Engineer: An arginine on a strand of the target lies against the third helix of the starting minibinder. The target is large ribosomal subunit protein uL24 from Carboxydothermus hydrogenoformans.

Its sequence is: MPKLKVKKGDMVLVIAGKDKDKKGKIVQVLPKENRVVVEGVNIVKRHTRPNPKLPQGGIVEKEAPIHVSNVMVICPSCGKPTRVGKKFLADGKKIRVCKKCGESLDR

The starting binder is: DKYENISRRTAKRIARRIFRQFGYIPSEADFMDAVAVVRYFGRMESYAEAEMWAYDYVKELIANQ

This is the structural model for those sequences.
């Protein structure tokens, strides 16, 4: 199974496509598709017919998945978009680190 | 219980049908984006909703060319 270097809750910058330069939080990771769902990014609109919840119908908007290559994690420590690095702690645990400032991305 | 795991093969079949309905030949990247839409909404909502979301997704994709 492919594993993605990003996790739910990461802040990311969109670096390509129609949503370039938007920022948002990852709300879901789709490892099998190499994709993520980012809050406020890649919005799809669907026109709904009248129903009990929406008697007049209306427009429903939801975020659709984007390829993980289109995002970079925003480091919470230095605030810069970064590639994800890895580091082994003394106890053998592996953590994600910012390649620009070296701080942990897992907090 | 309404959330379904649409297989990759089934999602590809759905995406191909939708693009064919629009008479549009997608790039591999655009095709796989539509496949991901089918699988995502199939898991989060239902099979029928996945087809509806994918249809509207592809419609917008084509319109933005």
């Amino acid at each position: 199974m492919p594993k993605l270097k990003v996790k739910k809750g990461d802040m990311v910058l969109v670096i390509a496509g129609k949503d370039k330069d938007k920022k948002g939080k990852i709300v879901q990771v789709l490892p099998k598709e190499n994709r993520v769902v980012v809050e406020g990014v890649n919005i799809v609109k669907r026109h709904t017919r009248p129903n009990p919840k929406l008697p007049q119908g209306g427009i429903v908007e939801k975020e659709a998945p984007i390829h993980v290559s289109n995002v970079m994690v925003i480091c919470p420590s230095c605030g810069k978009p970064t590639r994800v690095g890895k580091k082994f702690l003394a106890d053998g645990k592996k953590i994600r680190v910012c390649k620009k400032c070296g701080e942990s991305l897992d907090r | 219980d309404k959330y379904e795991n649409i297989s990759r093969r089934t999602a590809k079949r759905i995406a191909r049908r939708i693009f064919r309905q629009f008479g549009y030949i997608p790039s591999e990247a655009d095709f796989m984006d539509a496949v991901a839409v089918v699988r995502y909404f199939g898991r989060m909502e239902s099979y029928a909703e996945a087809e509806m979301w994918a249809y509207d997704y592809v419609k917008e994709l084509i319109a933005n060319q």

Analyst: All the structures and binding effects we discuss come from a structure prediction model, and none is measured in a laboratory.

Engineer: What does lysine in place of Trp53 do, in the binder's third helix?

Analyst: Predicted binding is far weaker. The tryptophan lies across the target's Val44, Arg46, Val60 and Lys62, whereas with lysine the binder cannot be placed reliably. A broad ring probably suits the valines and the carbon stems of the basic residues, which may repel another positive charge.

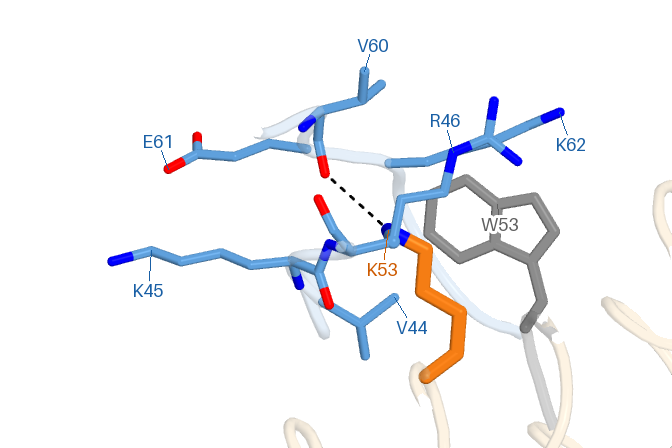
Lysine (orange) in place of the binder's Trp53 (gray), with target residues in blue, including Val44, Arg46, Val60 and Lys62. These views use one predicted model apiece and draw its polar contacts as dashes; a bond that most other predictions lack is treated as absent in the text.

Engineer: And asparagine in place of Ser27, in a binder loop?

Analyst: The modelled interaction is essentially unchanged. Neither side chain keeps any contact with the target, which likely explains the indifference. Serine stays.

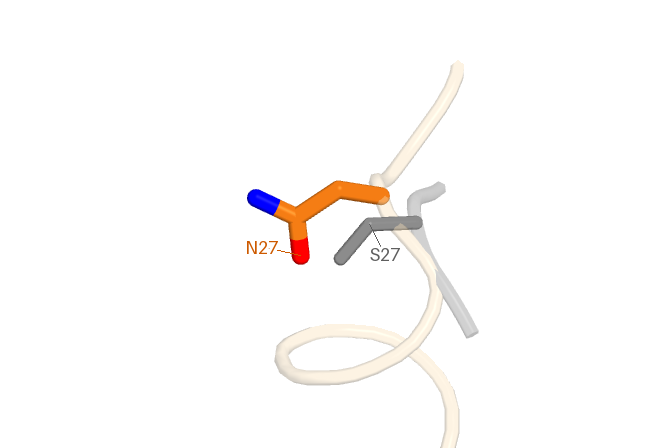
Asparagine in place of the binder's Ser27, with no target residue near enough to draw.

Engineer: How about tyrosine in place of Trp53?

Analyst: It is expected to hurt. Tyrosine still covers the target's Val44, Arg46 and Lys62 but misses Val60, while the binder's Phe41 gains contact with the target's Ala64. The smaller ring seems to do only part of tryptophan's job, though more than lysine does.

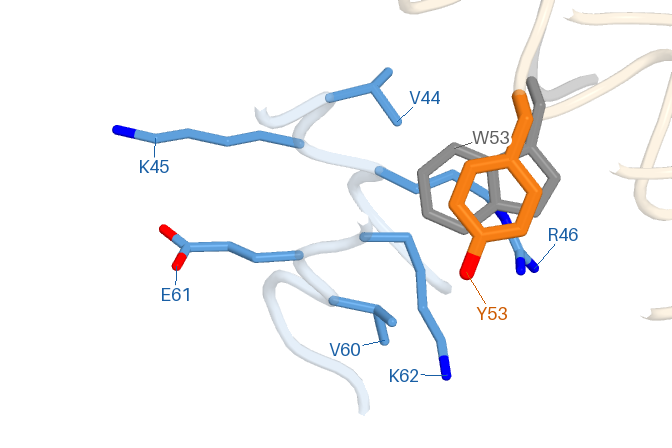
Tyrosine in place of Trp53, beside the target's Val44, Arg46, Val60 and Lys62.

Engineer: In the binder's second helix, what about phenylalanine in place of Tyr40?

Analyst: The calculation disfavors it. Both rings rest on the target's Leu30, Val37 and Pro65, so the contacts do not explain the loss. The hydroxyl apparently contributes something, even at this nonpolar patch.

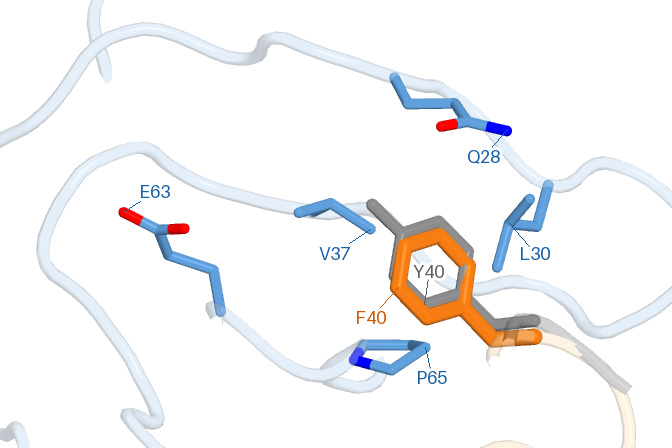
Phenylalanine in place of Tyr40, near the target's Gln28, Leu30, Val37 and Pro65.

Engineer: Suppose a design has tyrosine in place of both Arg43, in the second helix, and Glu49, in the third.

Analyst: The modelled interaction gets weaker. Position 43 loses its faint contact with the target's Gln28 and Leu30, and position 49 trades a salt bridge to the target's Arg46 for packing against it. The binder's Tyr40 also reaches Gln28. The lost charge pair is a plausible cause, but this design cannot separate the mutations.

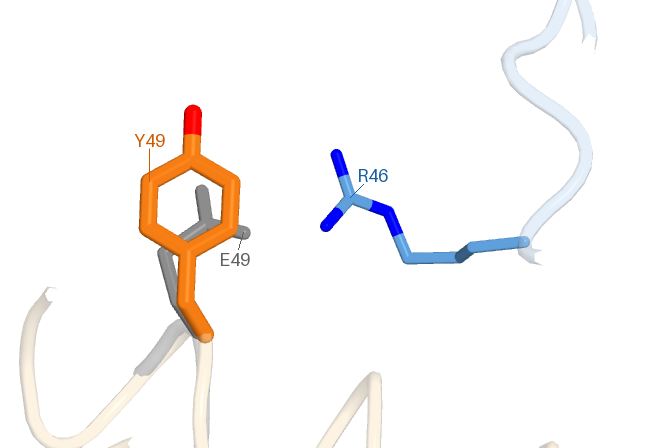
Tyrosine in place of Glu49, beside the target's Arg46.

Engineer: What about glutamine in place of Met32 with tyrosine in place of Arg39, both in the second helix?

Analyst: Predicted binding is weaker. Either residue at 32 only grazes the target's Arg35. Tyrosine at 39 still lies against the target's Glu33 but cannot form arginine's salt bridge, while the binder's Trp53 adds contact with the target's Lys45. The missing bridge may be responsible, though the glutamine could share the blame.

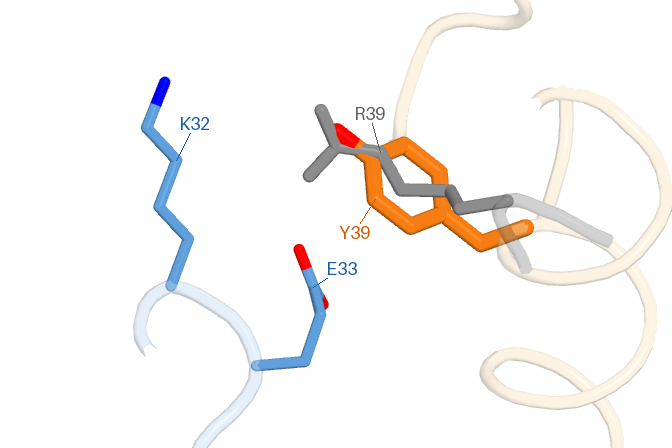
Tyrosine in place of Arg39, with the target's Lys32 and Glu33.

Engineer: And proline in place of Glu45, in the same helix?

Analyst: That is strongly disfavored by the calculation. The glutamate pairs with the target's Lys62, and with proline no dependable binding arrangement emerges. Proline removes the charge and lacks the backbone hydrogen that helices use for bonding, so it may disturb both the contact and the local fold.

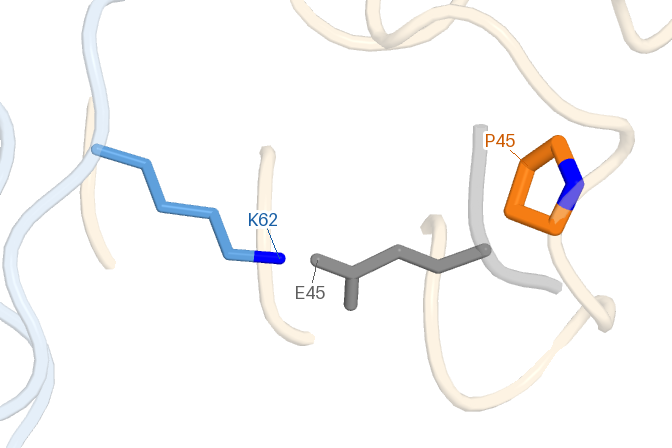
Proline in place of Glu45, overlaid on the earlier design's pose beside the target's Lys62.

Engineer: How does tyrosine in place of Phe41 fare, also in the second helix?

Analyst: It is expected to hurt. The ring stays against the target's Lys62 and adds a hydrogen bond to the backbone of its Glu63, and the binder's Tyr40 picks up the target's Gln28. Those gains do not explain the result. Perhaps removing the hydroxyl from water costs more than the bond repays.

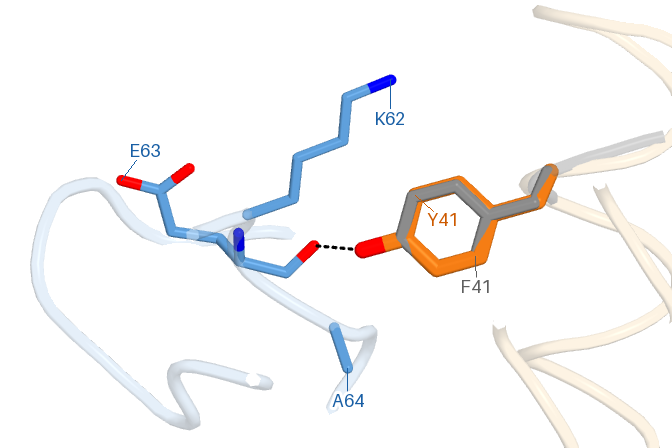
Tyrosine in place of Phe41, by the target's Lys62, Glu63 and Ala64.

Engineer: Staying on that helix, what of tryptophan in place of Asp33 with glutamine in place of Met44?

Analyst: The modelled interaction gets far weaker. Asp33 forms a salt bridge with the target's Arg35, and Met44 brushes its Gln28, but with both mutations the binder's placement becomes uncertain. Exchanging a small, paired acid for a bulky ring looks the likelier cause, although neither mutation is isolated.

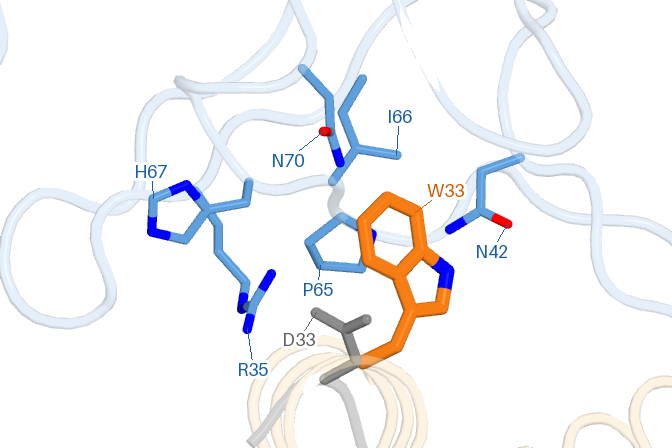
Tryptophan in place of Asp33, among target residues including Arg35, Asn42, Pro65 and His67.

Engineer: What does glutamate in place of Asp56 do, in the third helix?

Analyst: Predicted binding is stronger, and this replaces the starting binder as the best design so far. Both acids lie against the target's Arg46, so no new contact accounts for the gain. The extra methylene may let the side chain fit more comfortably along the arginine while keeping its negative charge.

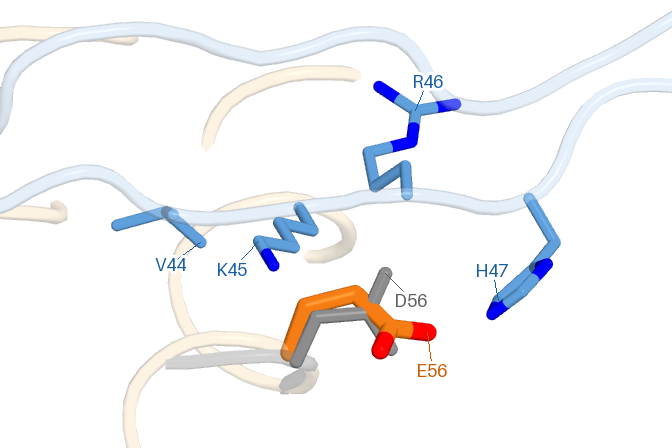
Glutamate in place of Asp56, near the target's Val44, Lys45, Arg46 and His47.

Engineer: On that design, how about isoleucine in place of the neighboring Tyr57?

Analyst: The calculation disfavors it. Tyrosine spans the target's Val44 and Ala64, while isoleucine reaches only Val44. The binder's Ala36 gains contact with the target's Glu33, but that apparently does not make up for the shorter reach.

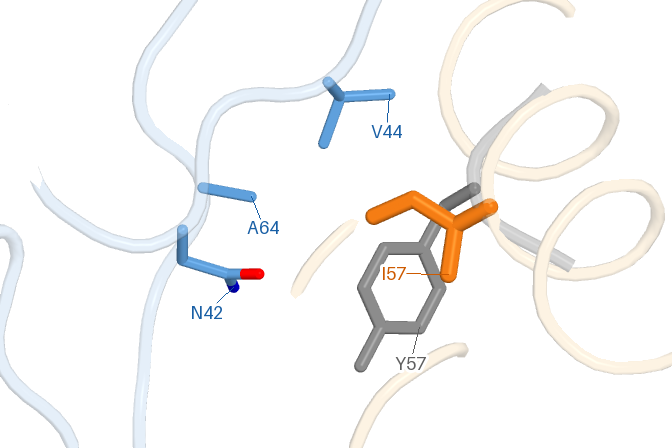
Isoleucine in place of Tyr57, with the target's Asn42, Val44 and Ala64.

Engineer: And glutamine in place of Glu60, further along the third helix?

Analyst: It is expected to help, and it joins Glu56 in the best design so far. Glu60 hydrogen-bonds to the backbone of the target's Lys45 in the starting binder, but has no lasting contact once Glu56 is present. Glutamine restores that bond, and the binder's Ala36 again meets the target's Glu33. An amide can both donate and accept hydrogen bonds, which may suit a backbone partner better.

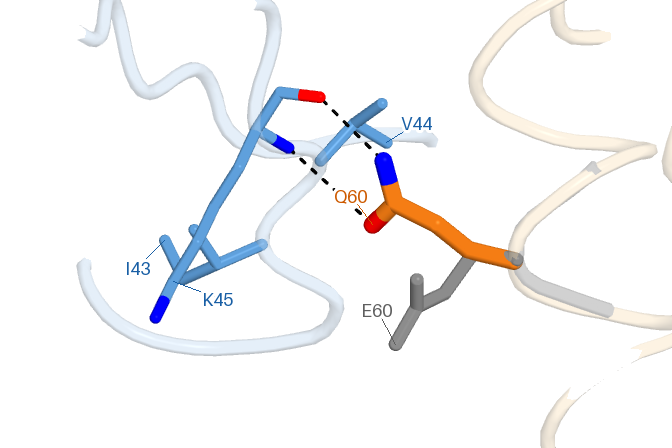
Glutamine in place of Glu60, beside the target's Ile43, Val44 and Lys45.

Engineer: What about asparagine in place of the binder's Val37, in the second helix?

Analyst: Predicted binding is much weaker. The valine only skims the target's Ala64 and Pro65, and asparagine skims those and Val44. However, the binder's Tyr57 loses its hold on Ala64. The valine may support the nonpolar packing around it in a way a polar amide cannot.

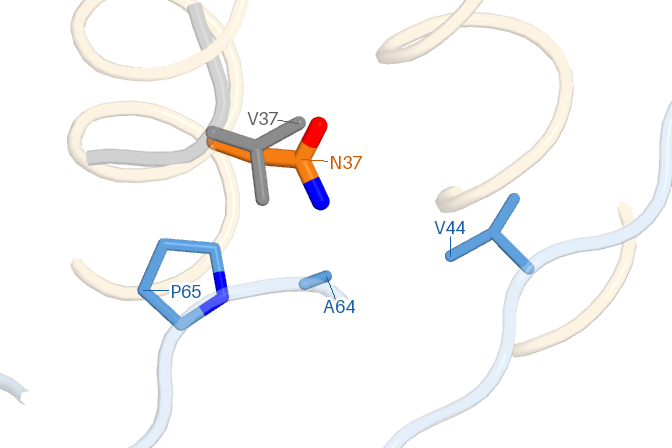
Asparagine in place of the binder's Val37, near the target's Val44, Ala64 and Pro65.

Engineer: How does tyrosine in place of Glu49 do as a single mutation?

Analyst: The modelled interaction gets weaker. The salt bridge to the target's Arg46 gives way to a glancing contact with its Lys62, and the binder's Glu45 loses its own bridge to that lysine. This supports an acid at 49, and suggests the same mutation contributes to the loss in the earlier two-tyrosine design.

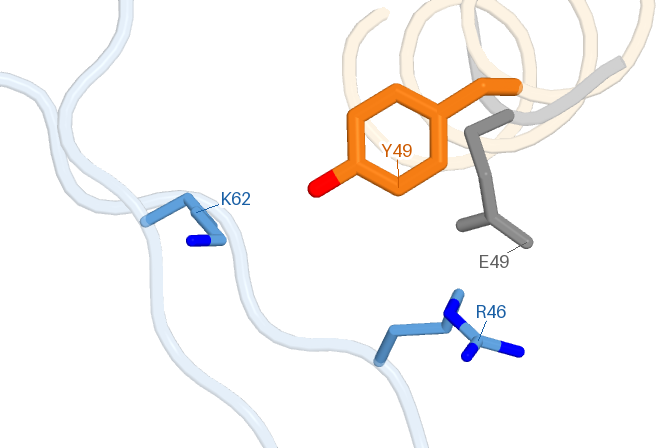
Tyrosine in place of Glu49, with the target's Arg46 and Lys62.

Engineer: And valine in place of Tyr57?

Analyst: It is expected to hurt. Like isoleucine, valine keeps the target's Val44 and loses Ala64. Being nonpolar seems insufficient here without the length to touch both.

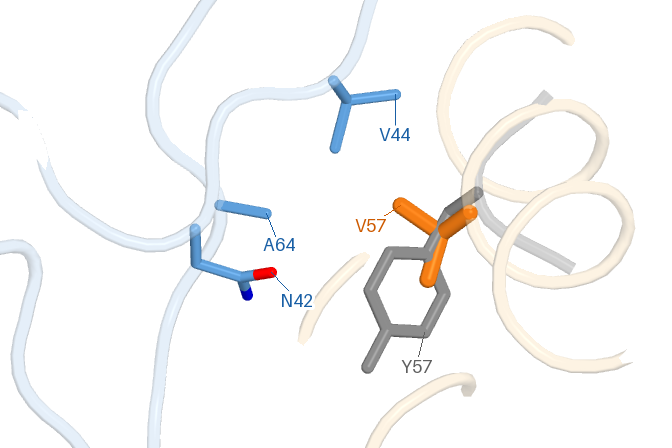
Valine in place of Tyr57, by the target's Asn42, Val44 and Ala64.

Engineer: What of methionine in place of Arg43, in the second helix, with phenylalanine in place of Leu61, in the third?

Analyst: The pair is favored by the calculation, and both enter the best design so far. Methionine, like arginine, only brushes the target's Gln28 and Leu30, and neither residue at 61 keeps contact with the target. The contacts leave the gain unexplained, and neither mutation can take the credit alone.

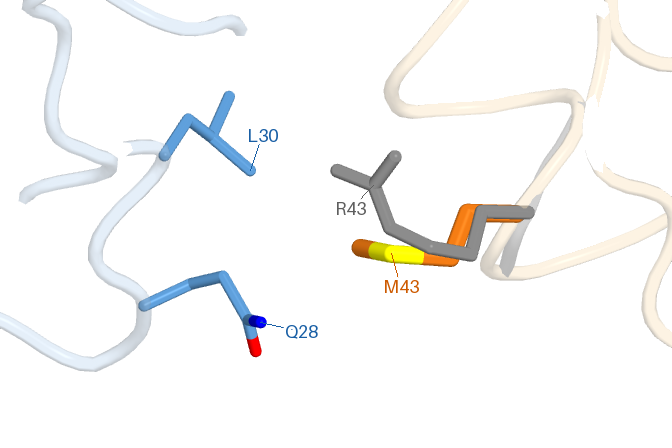
Methionine in place of Arg43, near the target's Gln28 and Leu30.

Engineer: What about glutamine in place of Met44, with aspartate in place of Glu56?

Analyst: Predicted binding is weaker. Glutamine turns a faint contact with the target's Gln28 into a hydrogen bond, and aspartate adds a salt bridge while staying against the target's Arg46, so the contacts would suggest the opposite. The result fits the earlier preference for glutamate at 56, though the glutamine may also contribute.

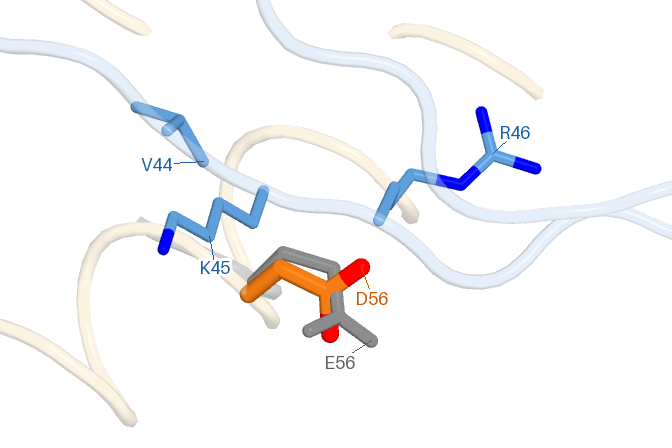
Aspartate in place of Glu56, beside the target's Val44, Lys45 and Arg46.

Engineer: Which design comes out best overall?

Analyst: The one with glutamate in place of Asp56, glutamine in place of Glu60, methionine in place of Arg43 and phenylalanine in place of Leu61. The calculation favors it by a wide margin over the starting binder, and models its interface with confidence.

Its sequence is: DKYENISRRTAKRIARRIFRQFGYIPSEADFMDAVAVVRYFGMMESYAEAEMWAYEYVKQFIANQ

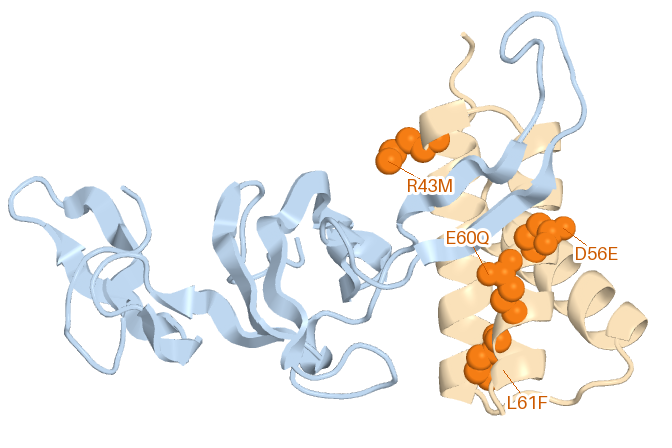
The whole final complex, with the target pale blue, the binder pale orange and the side chains that differ from the start as orange spheres.

Engineer: So what does this target want from a binder?

Analyst: The predictions favor an aromatic center on the binder's second and third helices. That means tryptophan at 53 across the target's Val44, Arg46, Val60 and Lys62, tyrosine at 57 spanning its Val44 and Ala64, tyrosine at 40 on its Gln28, Leu30, Val37 and Pro65, and phenylalanine at 41 against its Lys62. The binder's own Val37 appears to support this packing.

Around that center, the favored design matches charges. The binder's Asp33, Glu45 and Glu49 pair with the target's Arg35, Lys62 and Arg46 respectively, and the binder's Arg8 and Arg39 pair with the target's Glu33. The predictions prefer glutamate at 56 along the target's Arg46 and glutamine at 60 for the backbone of its Lys45. The binder's Met43 and Phe61 are supported only as a pair.

The predictions argue against smaller side chains at binder positions 53 and 57, asparagine at 37, proline at 45, removing the hydroxyl at 40 or adding one at 41, and trading salt bridges for rings. An added hydrogen bond or charge pair is not enough to make predicted binding stronger.